User: The target is a YlbF family regulator from Bacteroidota, possibly just one domain: MDLNFEDLIEGLSSILKNELEEGKEDVKTYARYIIEKRKQRLEQLAELYTRGFITKEELESELADEEKVIEAHLLSMQVMAKASIQQAANASIQFITDYLLKLL

The starting nanobody is: QVQLVESGGGLVQAGGSLRLSCGASGTISSFNSVGWYRQASGKQRELVASIYNNGYTLYADSVKGRFTISRDNAKNTVYLQMNSLKPEDTAVYYCKARPAGGPLLDGYWGQGTQVTVSS

Co-folded model of the target and the binder:
């Protein structure tokens, strides 16, 4: 499966603008960092699902584990959240999950 | 506790249009996202479209350009405008709302509304 990473970065940037306070970096920079760090894993999961090696439920479970990884990335970038870093990570993974599911 | 009720389904000829509504008993704008899913007989439920609390939208490739998801916060309702309907769009359509900050797999489902597109 060929993921459109630029499209994914744009969508995630839109989601993160709703979750993060204005800071020194453009929110798209944070979105790009997250996607670049996770892209190999996202490609692997998408491939496993589309080839039938994992179920939709297994895919969603694996993506749920990615929420904590995304939270760690946000913390490492010292972003300022409007509500919480956990909520920003949650919104990010919900969007990424929908993005992968829409391709199938 | 939130309840979602779908309406607007029915029988329509190919090429026709329908507008589905998803009304909520709670405040729908408090959810991170509301999505429409569909399940054809004998198939898995699939994502059709999602709308997020900031207005961003996603569409399944199979419906992009034909379906439009929208939200009216004053009416506490999410809509799915379905144009240029095809027989393969025949399914039970469900709405699902996901709370902000909640577990990824959680959400509230409606009971569904049948859409049947005749050739």
């Amino acid at each position: 499966m060929d993921l459109n990473f630029e499209d994914l970065i744009e969508g995630l940037s839109s989601i993160l603008k709703n979750e993060l306070e204005e800071g020194k970096e453009d929110v798209k920079t944070y979105a790009r960092y997250i996607i670049e760090k996770r892209k190999q894993r996202l490609e692997q999961l998408a491939e496993l699902y589309t080839r039938g090696f994992i179920t939709k439920e297994e895919l969603e479970s694996e993506l749920a584990d990615e929420e904590k990884v995304i939270e760690a990335h946000l913390l490492s970038m010292q972003v300022m959240a409007k509500a919480s870093i956990q909520q920003a990570a949650n919104a990010s993974i919900q969007f990424i999950t929908d993005y992968l599911l829409k391709l199938l | 506790q939130v309840q979602l009720v779908e309406s607007g389904g029915g029988l329509v000829q190919a090429g026709g249009s329908l507008r589905l509504s998803c009304g909520a008993s709670g405040t729908i704008s408090s959810f991170n996202s509301v999505g429409w899913y569909r399940q054809a007989s004998g198939k898995q439920r699939e994502l059709v479209a999602s709308i997020y609390n900031n207005g961003y939208t996603l569409y399944a490739d199979s419906v992009k350009g034909r379906f439009t998801i929208s939200r009216d916060n004053a009416k506490n309702t999410v809509y799915l405008q379905m144009n240029s309907l095809k027989p393969e769009d025949t399914a039970v359509y469900y709405c699902k709302a996901r709370p902000a900050g909640g577990p990824l797999l959680d959400g509230y489902w409606g009971q569904g509304t049948q859409v049947t597109v005749s050739s």

How does it sit?

Model: Numbering each chain sequentially, CDR2 covers target helices around Ser14 and Phe95, while CDR3 reaches target Glu60, Asn90 and Gln94. Binder Ser50, Tyr52 and Arg98 converge on target Asp98. All structures and binding effects here are computed predictions, not measurements.

User: What does phenylalanine in place of Leu58 do?

Model: It is expected to reduce affinity sharply. In CDR2, Leu58 nestles against target Phe95, Asp98, Tyr99 and Lys102. The variant cannot be placed reliably, perhaps because the ring is too bulky.

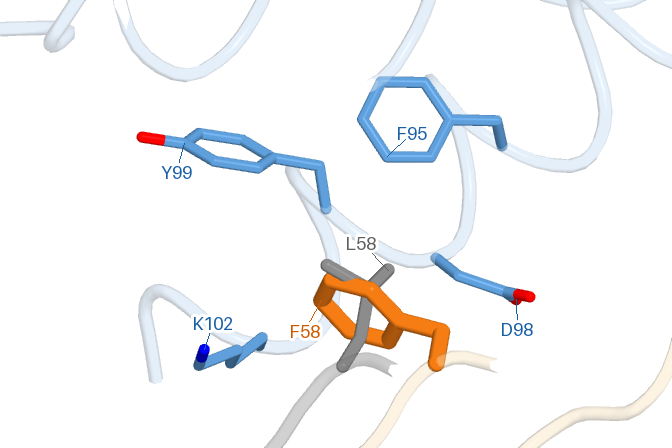
Phenylalanine in place of Leu58 near target Phe95 and Tyr99, with the old side chain gray, the new orange and target residues blue. Here and below, any dashes link polar atoms that lie close in one sampled model; a bond that most other predictions lack is treated as absent in the text.

User: And alanine in place of Tyr56?

Model: A large drop in affinity is expected. This CDR2 ring covers target Gly11, Ser14 and Phe95, which a methyl group probably cannot do. No dependable binding position emerges.

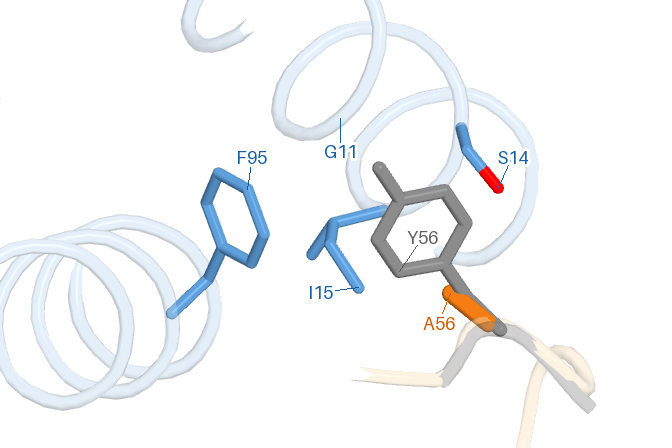
Alanine in place of Tyr56, overlaid near target Gly11, Ser14 and Phe95.

User: Lysine in place of Ser33, in CDR1?

Model: This is expected to reduce affinity greatly, leaving the complex uncertain. Ser33 only grazes target Gln94, so lost contacts explain little; lysine may simply lack room.

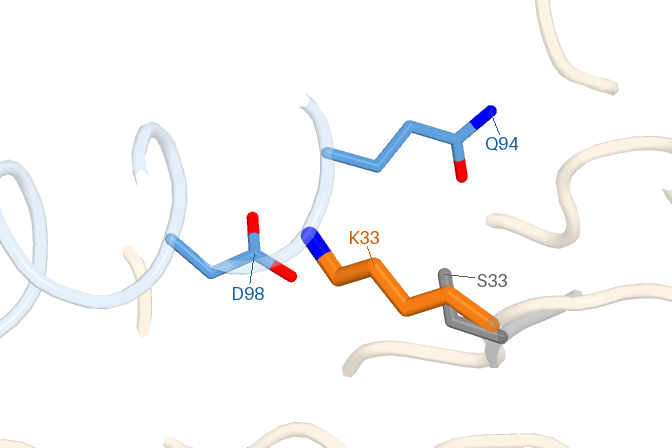
Lysine in place of Ser33, overlaid near target Gln94 and Asp98.

User: Asparagine in place of Leu104, in CDR3?

Model: The substitution is expected to enhance affinity, making this variant the current lead. Leucine touches target Leu63, Ala64, Ile93 and Gln94. Asparagine keeps Gln94 and hydrogen-bonds to target Thr97, which may offset the lost hydrophobic contact.

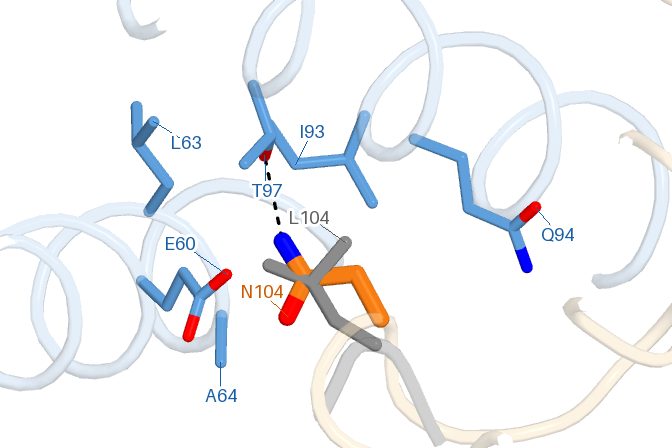
Asparagine in place of Leu104, near target Ile93, Gln94 and Thr97.

User: Tryptophan in place of Tyr59, with arginine in place of Leu105?

Model: Together they are expected to reduce affinity steeply. Tyr59 in CDR2 brushes target Lys102, and Leu105 in CDR3 rests on target Glu60. The variant has no trustworthy placement, and either substitution could be responsible.

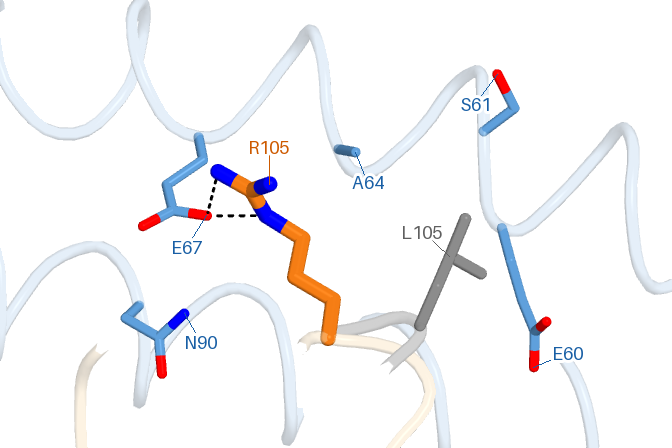
Arginine in place of Leu105, near target Glu60 and Ala64.

User: Alanine in place of Gly102?

Model: Affinity is expected to rise, and Ala102 joins Asn104 in the current lead. The backbone hydrogen bond to target Asn90 persists. Binder Leu105 gains target Ala64 and Ile93, and framework Tyr37 meets target Lys56, though Asn104 loses its bond to Thr97. The methyl group may steady CDR3.

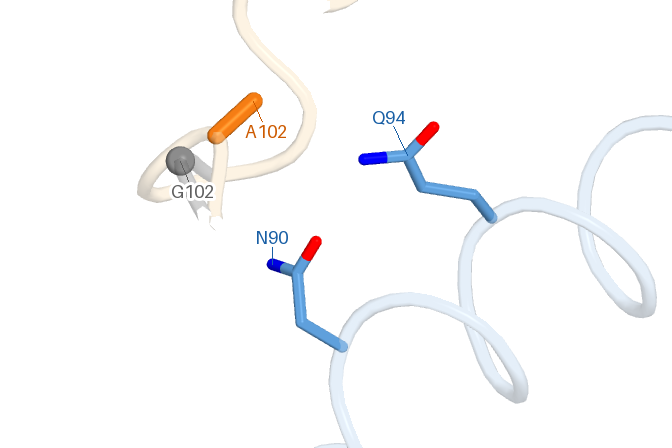
Alanine in place of Gly102, near target Asn90 and Gln94.

User: Tyrosine in place of Asn32, plus arginine in place of Pro99?

Model: The pair is expected to reduce affinity heavily. Asn32 in CDR1 and the Pro99 backbone in CDR3 both hydrogen-bond to target Gln94. The variant docks differently, with Tyr32 against target Ile54, Glu58 and Glu62, and Arg99 lacking a lasting partner.

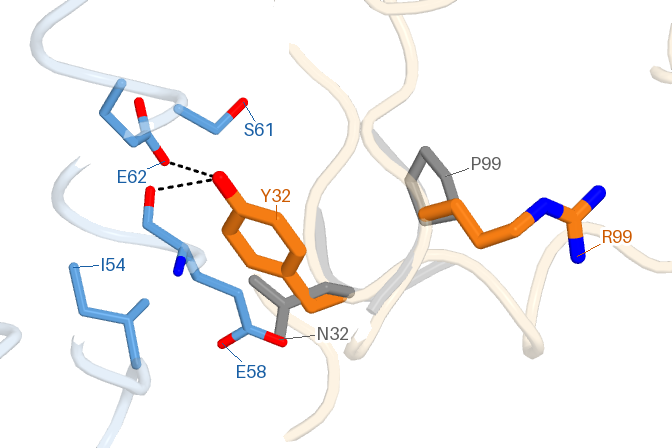
Tyrosine in place of Asn32 and arginine in place of Pro99, overlaid, with target Ile54, Glu58 and Glu62.

User: Glutamine in place of Asn54?

Model: Expected affinity falls markedly. Asn54 in CDR2 hydrogen-bonds to the side chain and backbone of target Ser14, whereas glutamine only leans on target Asn18. Its extra carbon probably misplaces the amide. Binder Lys96 also loses its salt bridge to target Glu60.

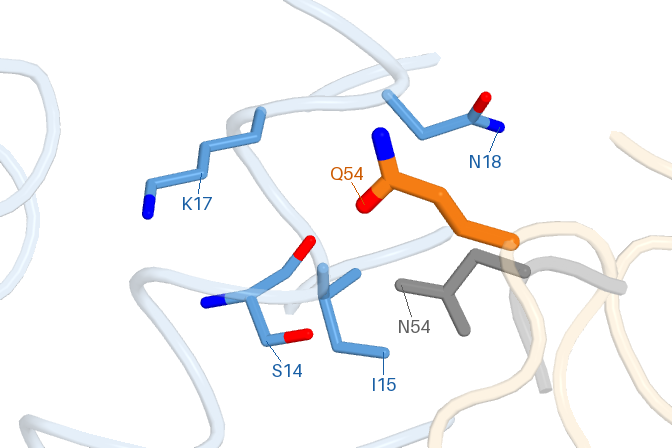
Glutamine in place of Asn54, near target Ser14 and Asn18.

User: Aspartate in place of Asn104?

Model: That is expected to reduce affinity greatly. In the current lead, Asn104 just skims target Ala64, and aspartate makes no stable contact. This small change explains little, though negative charge may be unwelcome near target Glu60.

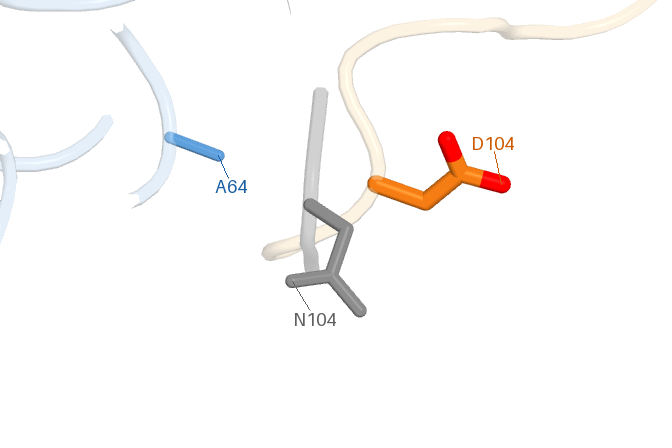
Aspartate in place of Asn104, near target Ala64.

User: Proline in place of Asn53, with tyrosine in place of Leu105?

Model: A large loss of affinity is expected. In CDR2, Pro53 trades a hydrogen bond to target Asn18 for a backbone bond to target Ser14. Tyr105 leaves leucine's seat among target Glu60, Leu63, Ala64, Ile93 and Thr97 for target Asn90. The binder shifts, and Asn32 releases target Gln94; neither substitution can be singled out.

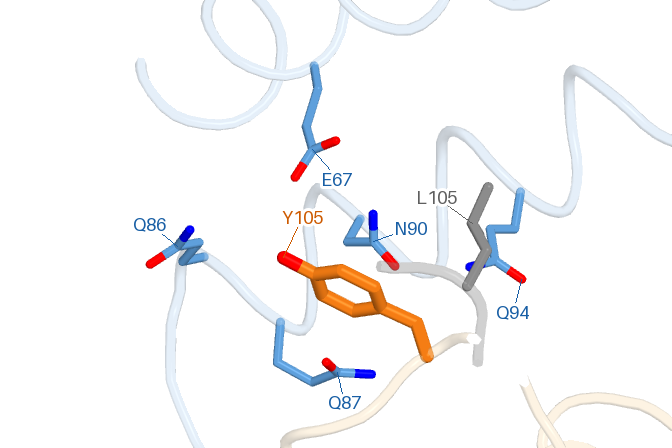
Tyrosine in place of Leu105, overlaid near target Asn90 and Gln94.

User: Threonine in place of Pro99?

Model: It is expected to reduce affinity substantially. The backbone hydrogen bond to target Gln94 disappears, suggesting that proline's ring helps shape the loop. Binder Lys64 also nears the like-charged target Lys102.

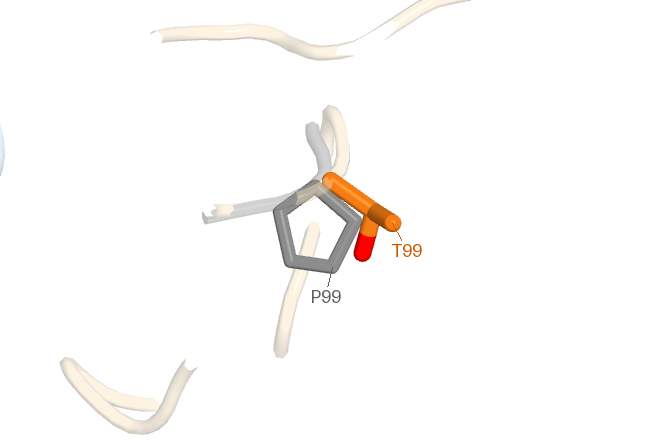
Threonine in place of Pro99, with no target residue close enough to draw.

User: Threonine in place of Ala102?

Model: Affinity is expected to drop steeply. The backbone bond to target Asn90 survives, but binder Tyr37 and Gln44 lose target Lys56, and binder Lys96 loses target Glu60. A branched side chain may disturb the loop where a methyl fits.

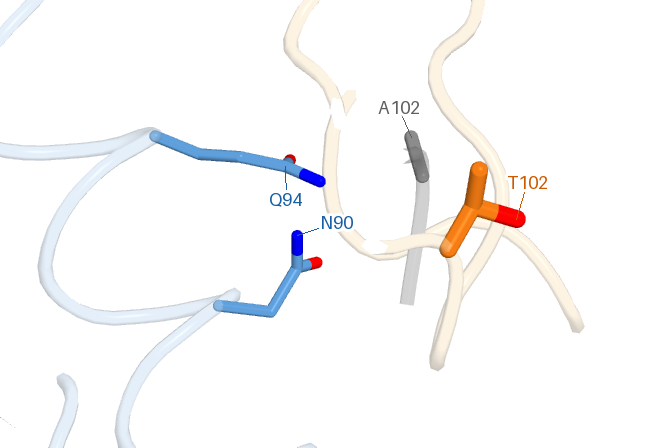
Threonine in place of Ala102, near target Asn90 and Gln94.

User: Histidine in place of Asn53, and valine in place of Leu58?

Model: This combination is expected to reduce affinity severely, with no reliable docking. Asn53 bonds to target Asn18, and Leu58 lies against target Phe95 and Tyr99. Valine may be too short, but its effect is not isolated.

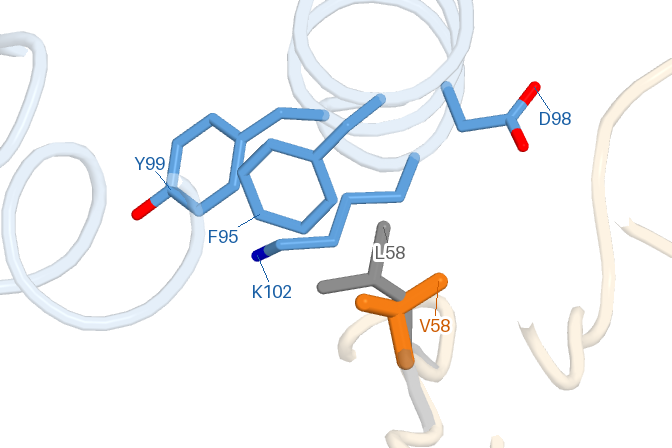
Valine in place of Leu58, overlaid near target Phe95 and Tyr99.

User: Glutamine in place of Gly101, in CDR3?

Model: Lower affinity is expected. Glutamine lies against target Gln87 and Asn90 but forfeits glycine's backbone hydrogen bond to Asn90, apparently a poor trade.

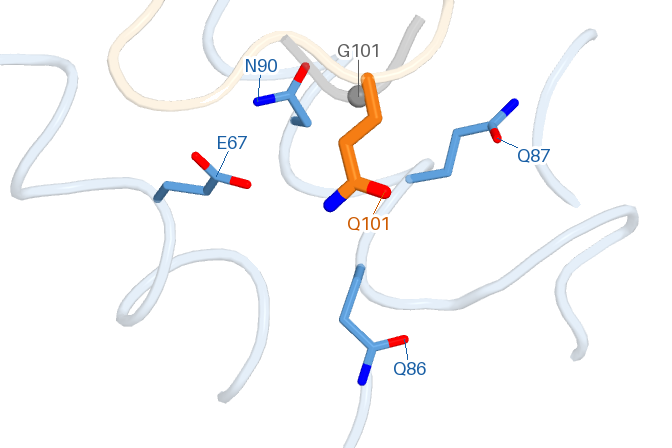
Glutamine in place of Gly101, near target Gln87 and Asn90.

User: Lysine in place of Ala100, with asparagine in place of Gly101?

Model: These are expected to enhance affinity, and both enter the current lead. Ala100 hardly reaches target Gln87 and Asn90, whereas lysine settles against Gln87. Asn101 keeps the backbone bond to Asn90 and hydrogen-bonds to Gln87. Its shorter amide may fit better than glutamine's, though the credit cannot be divided from lysine's.

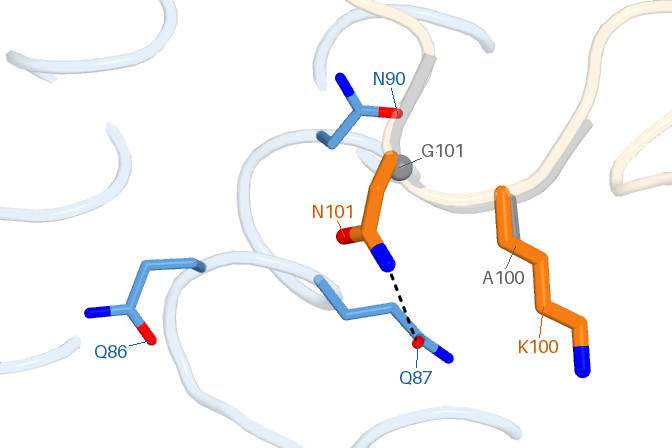
Lysine in place of Ala100 and asparagine in place of Gly101, near target Gln87 and Asn90.

User: Arginine in place of Tyr52?

Model: The variant is expected to reduce affinity drastically and has no credible placement. Tyr52 sits against target Ile15 and Phe95 while hydrogen-bonding to target Asp98. Arginine could pair with the acid but probably cannot replace the ring's hydrophobic contact.

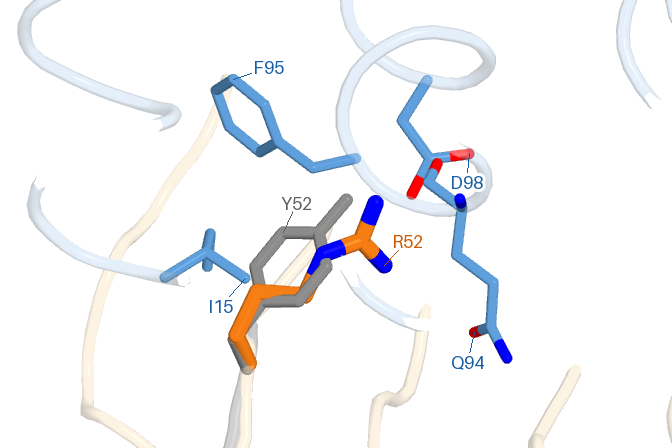
Arginine in place of Tyr52, overlaid near target Ile15, Phe95 and Asp98.

User: Serine in place of Asn53?

Model: Affinity is expected to stay about level, so the current lead stands. Serine only brushes target Asn18, suggesting that asparagine's hydrogen bond there contributes little.

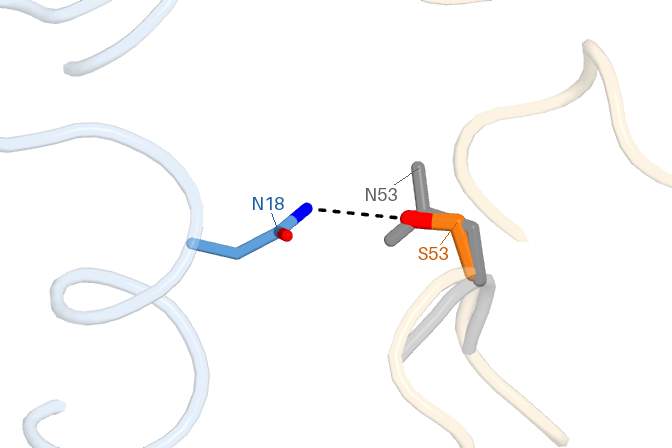
Serine in place of Asn53, near target Asn18.

User: Serine in place of Pro99, with phenylalanine in place of Leu105?

Model: They are expected to reduce affinity greatly. Ser99 keeps the backbone bond to target Gln94. Phe105 retains target Glu60 and Ala64 but loses Ile93, Gln94 and Thr97, while binder Lys96 and Arg98 lose their salt bridges to Glu60. The ring may fit poorly, though serine could contribute.

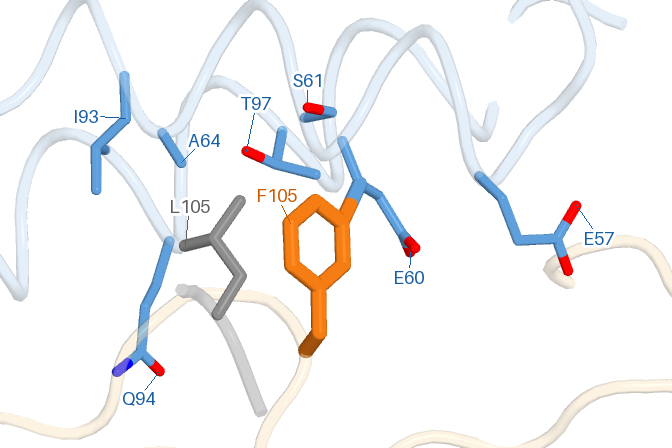
Phenylalanine in place of Leu105, near target Glu60, Ala64 and Ile93.

User: Which design comes out best, and what does this target want?

Model: The best carries Lys100, Asn101, Ala102 and Asn104, all in CDR3. It has a confidently modelled interface and is expected to enhance affinity greatly over the start.

Its sequence is: QVQLVESGGGLVQAGGSLRLSCGASGTISSFNSVGWYRQASGKQRELVASIYNNGYTLYADSVKGRFTISRDNAKNTVYLQMNSLKPEDTAVYYCKARPKNAPNLDGYWGQGTQVTVSS

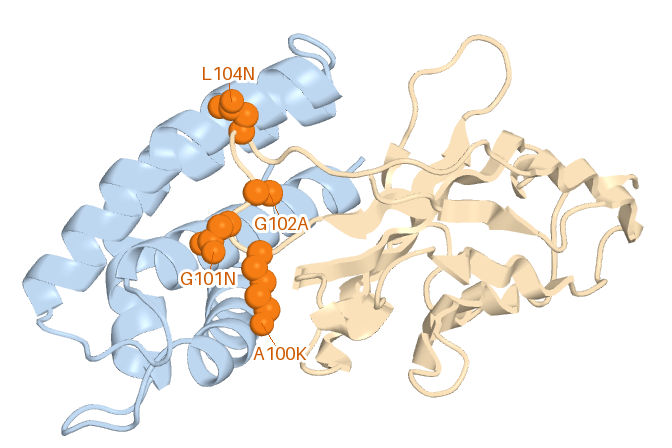
The final complex, target pale blue and binder pale orange, with side chains that differ from the start as orange spheres.

In CDR2, the predictions favor keeping Tyr52, Tyr56 and Leu58 around target Phe95, and the short amide of Asn54 at target Ser14. Binder position 53 tolerates serine. Target Asp98 and Glu60 suit hydrogen-bond donors and positive partners, supplied by binder Ser50, Tyr52, Lys96 and Arg98.

In CDR3, they favor Pro99, the Lys100 and Asn101 pair at target Gln87, a small Ala102 with its backbone bonded to target Asn90, and a neutral Asn104. Leu105 appears worth keeping, although its replacements all come paired with other substitutions.

The predictions argue against lysine at binder position 33, losing the rings at 52 or 56, phenylalanine at 58, glutamine at 54 or 101, threonine at 99 or 102, and negative charge at 104.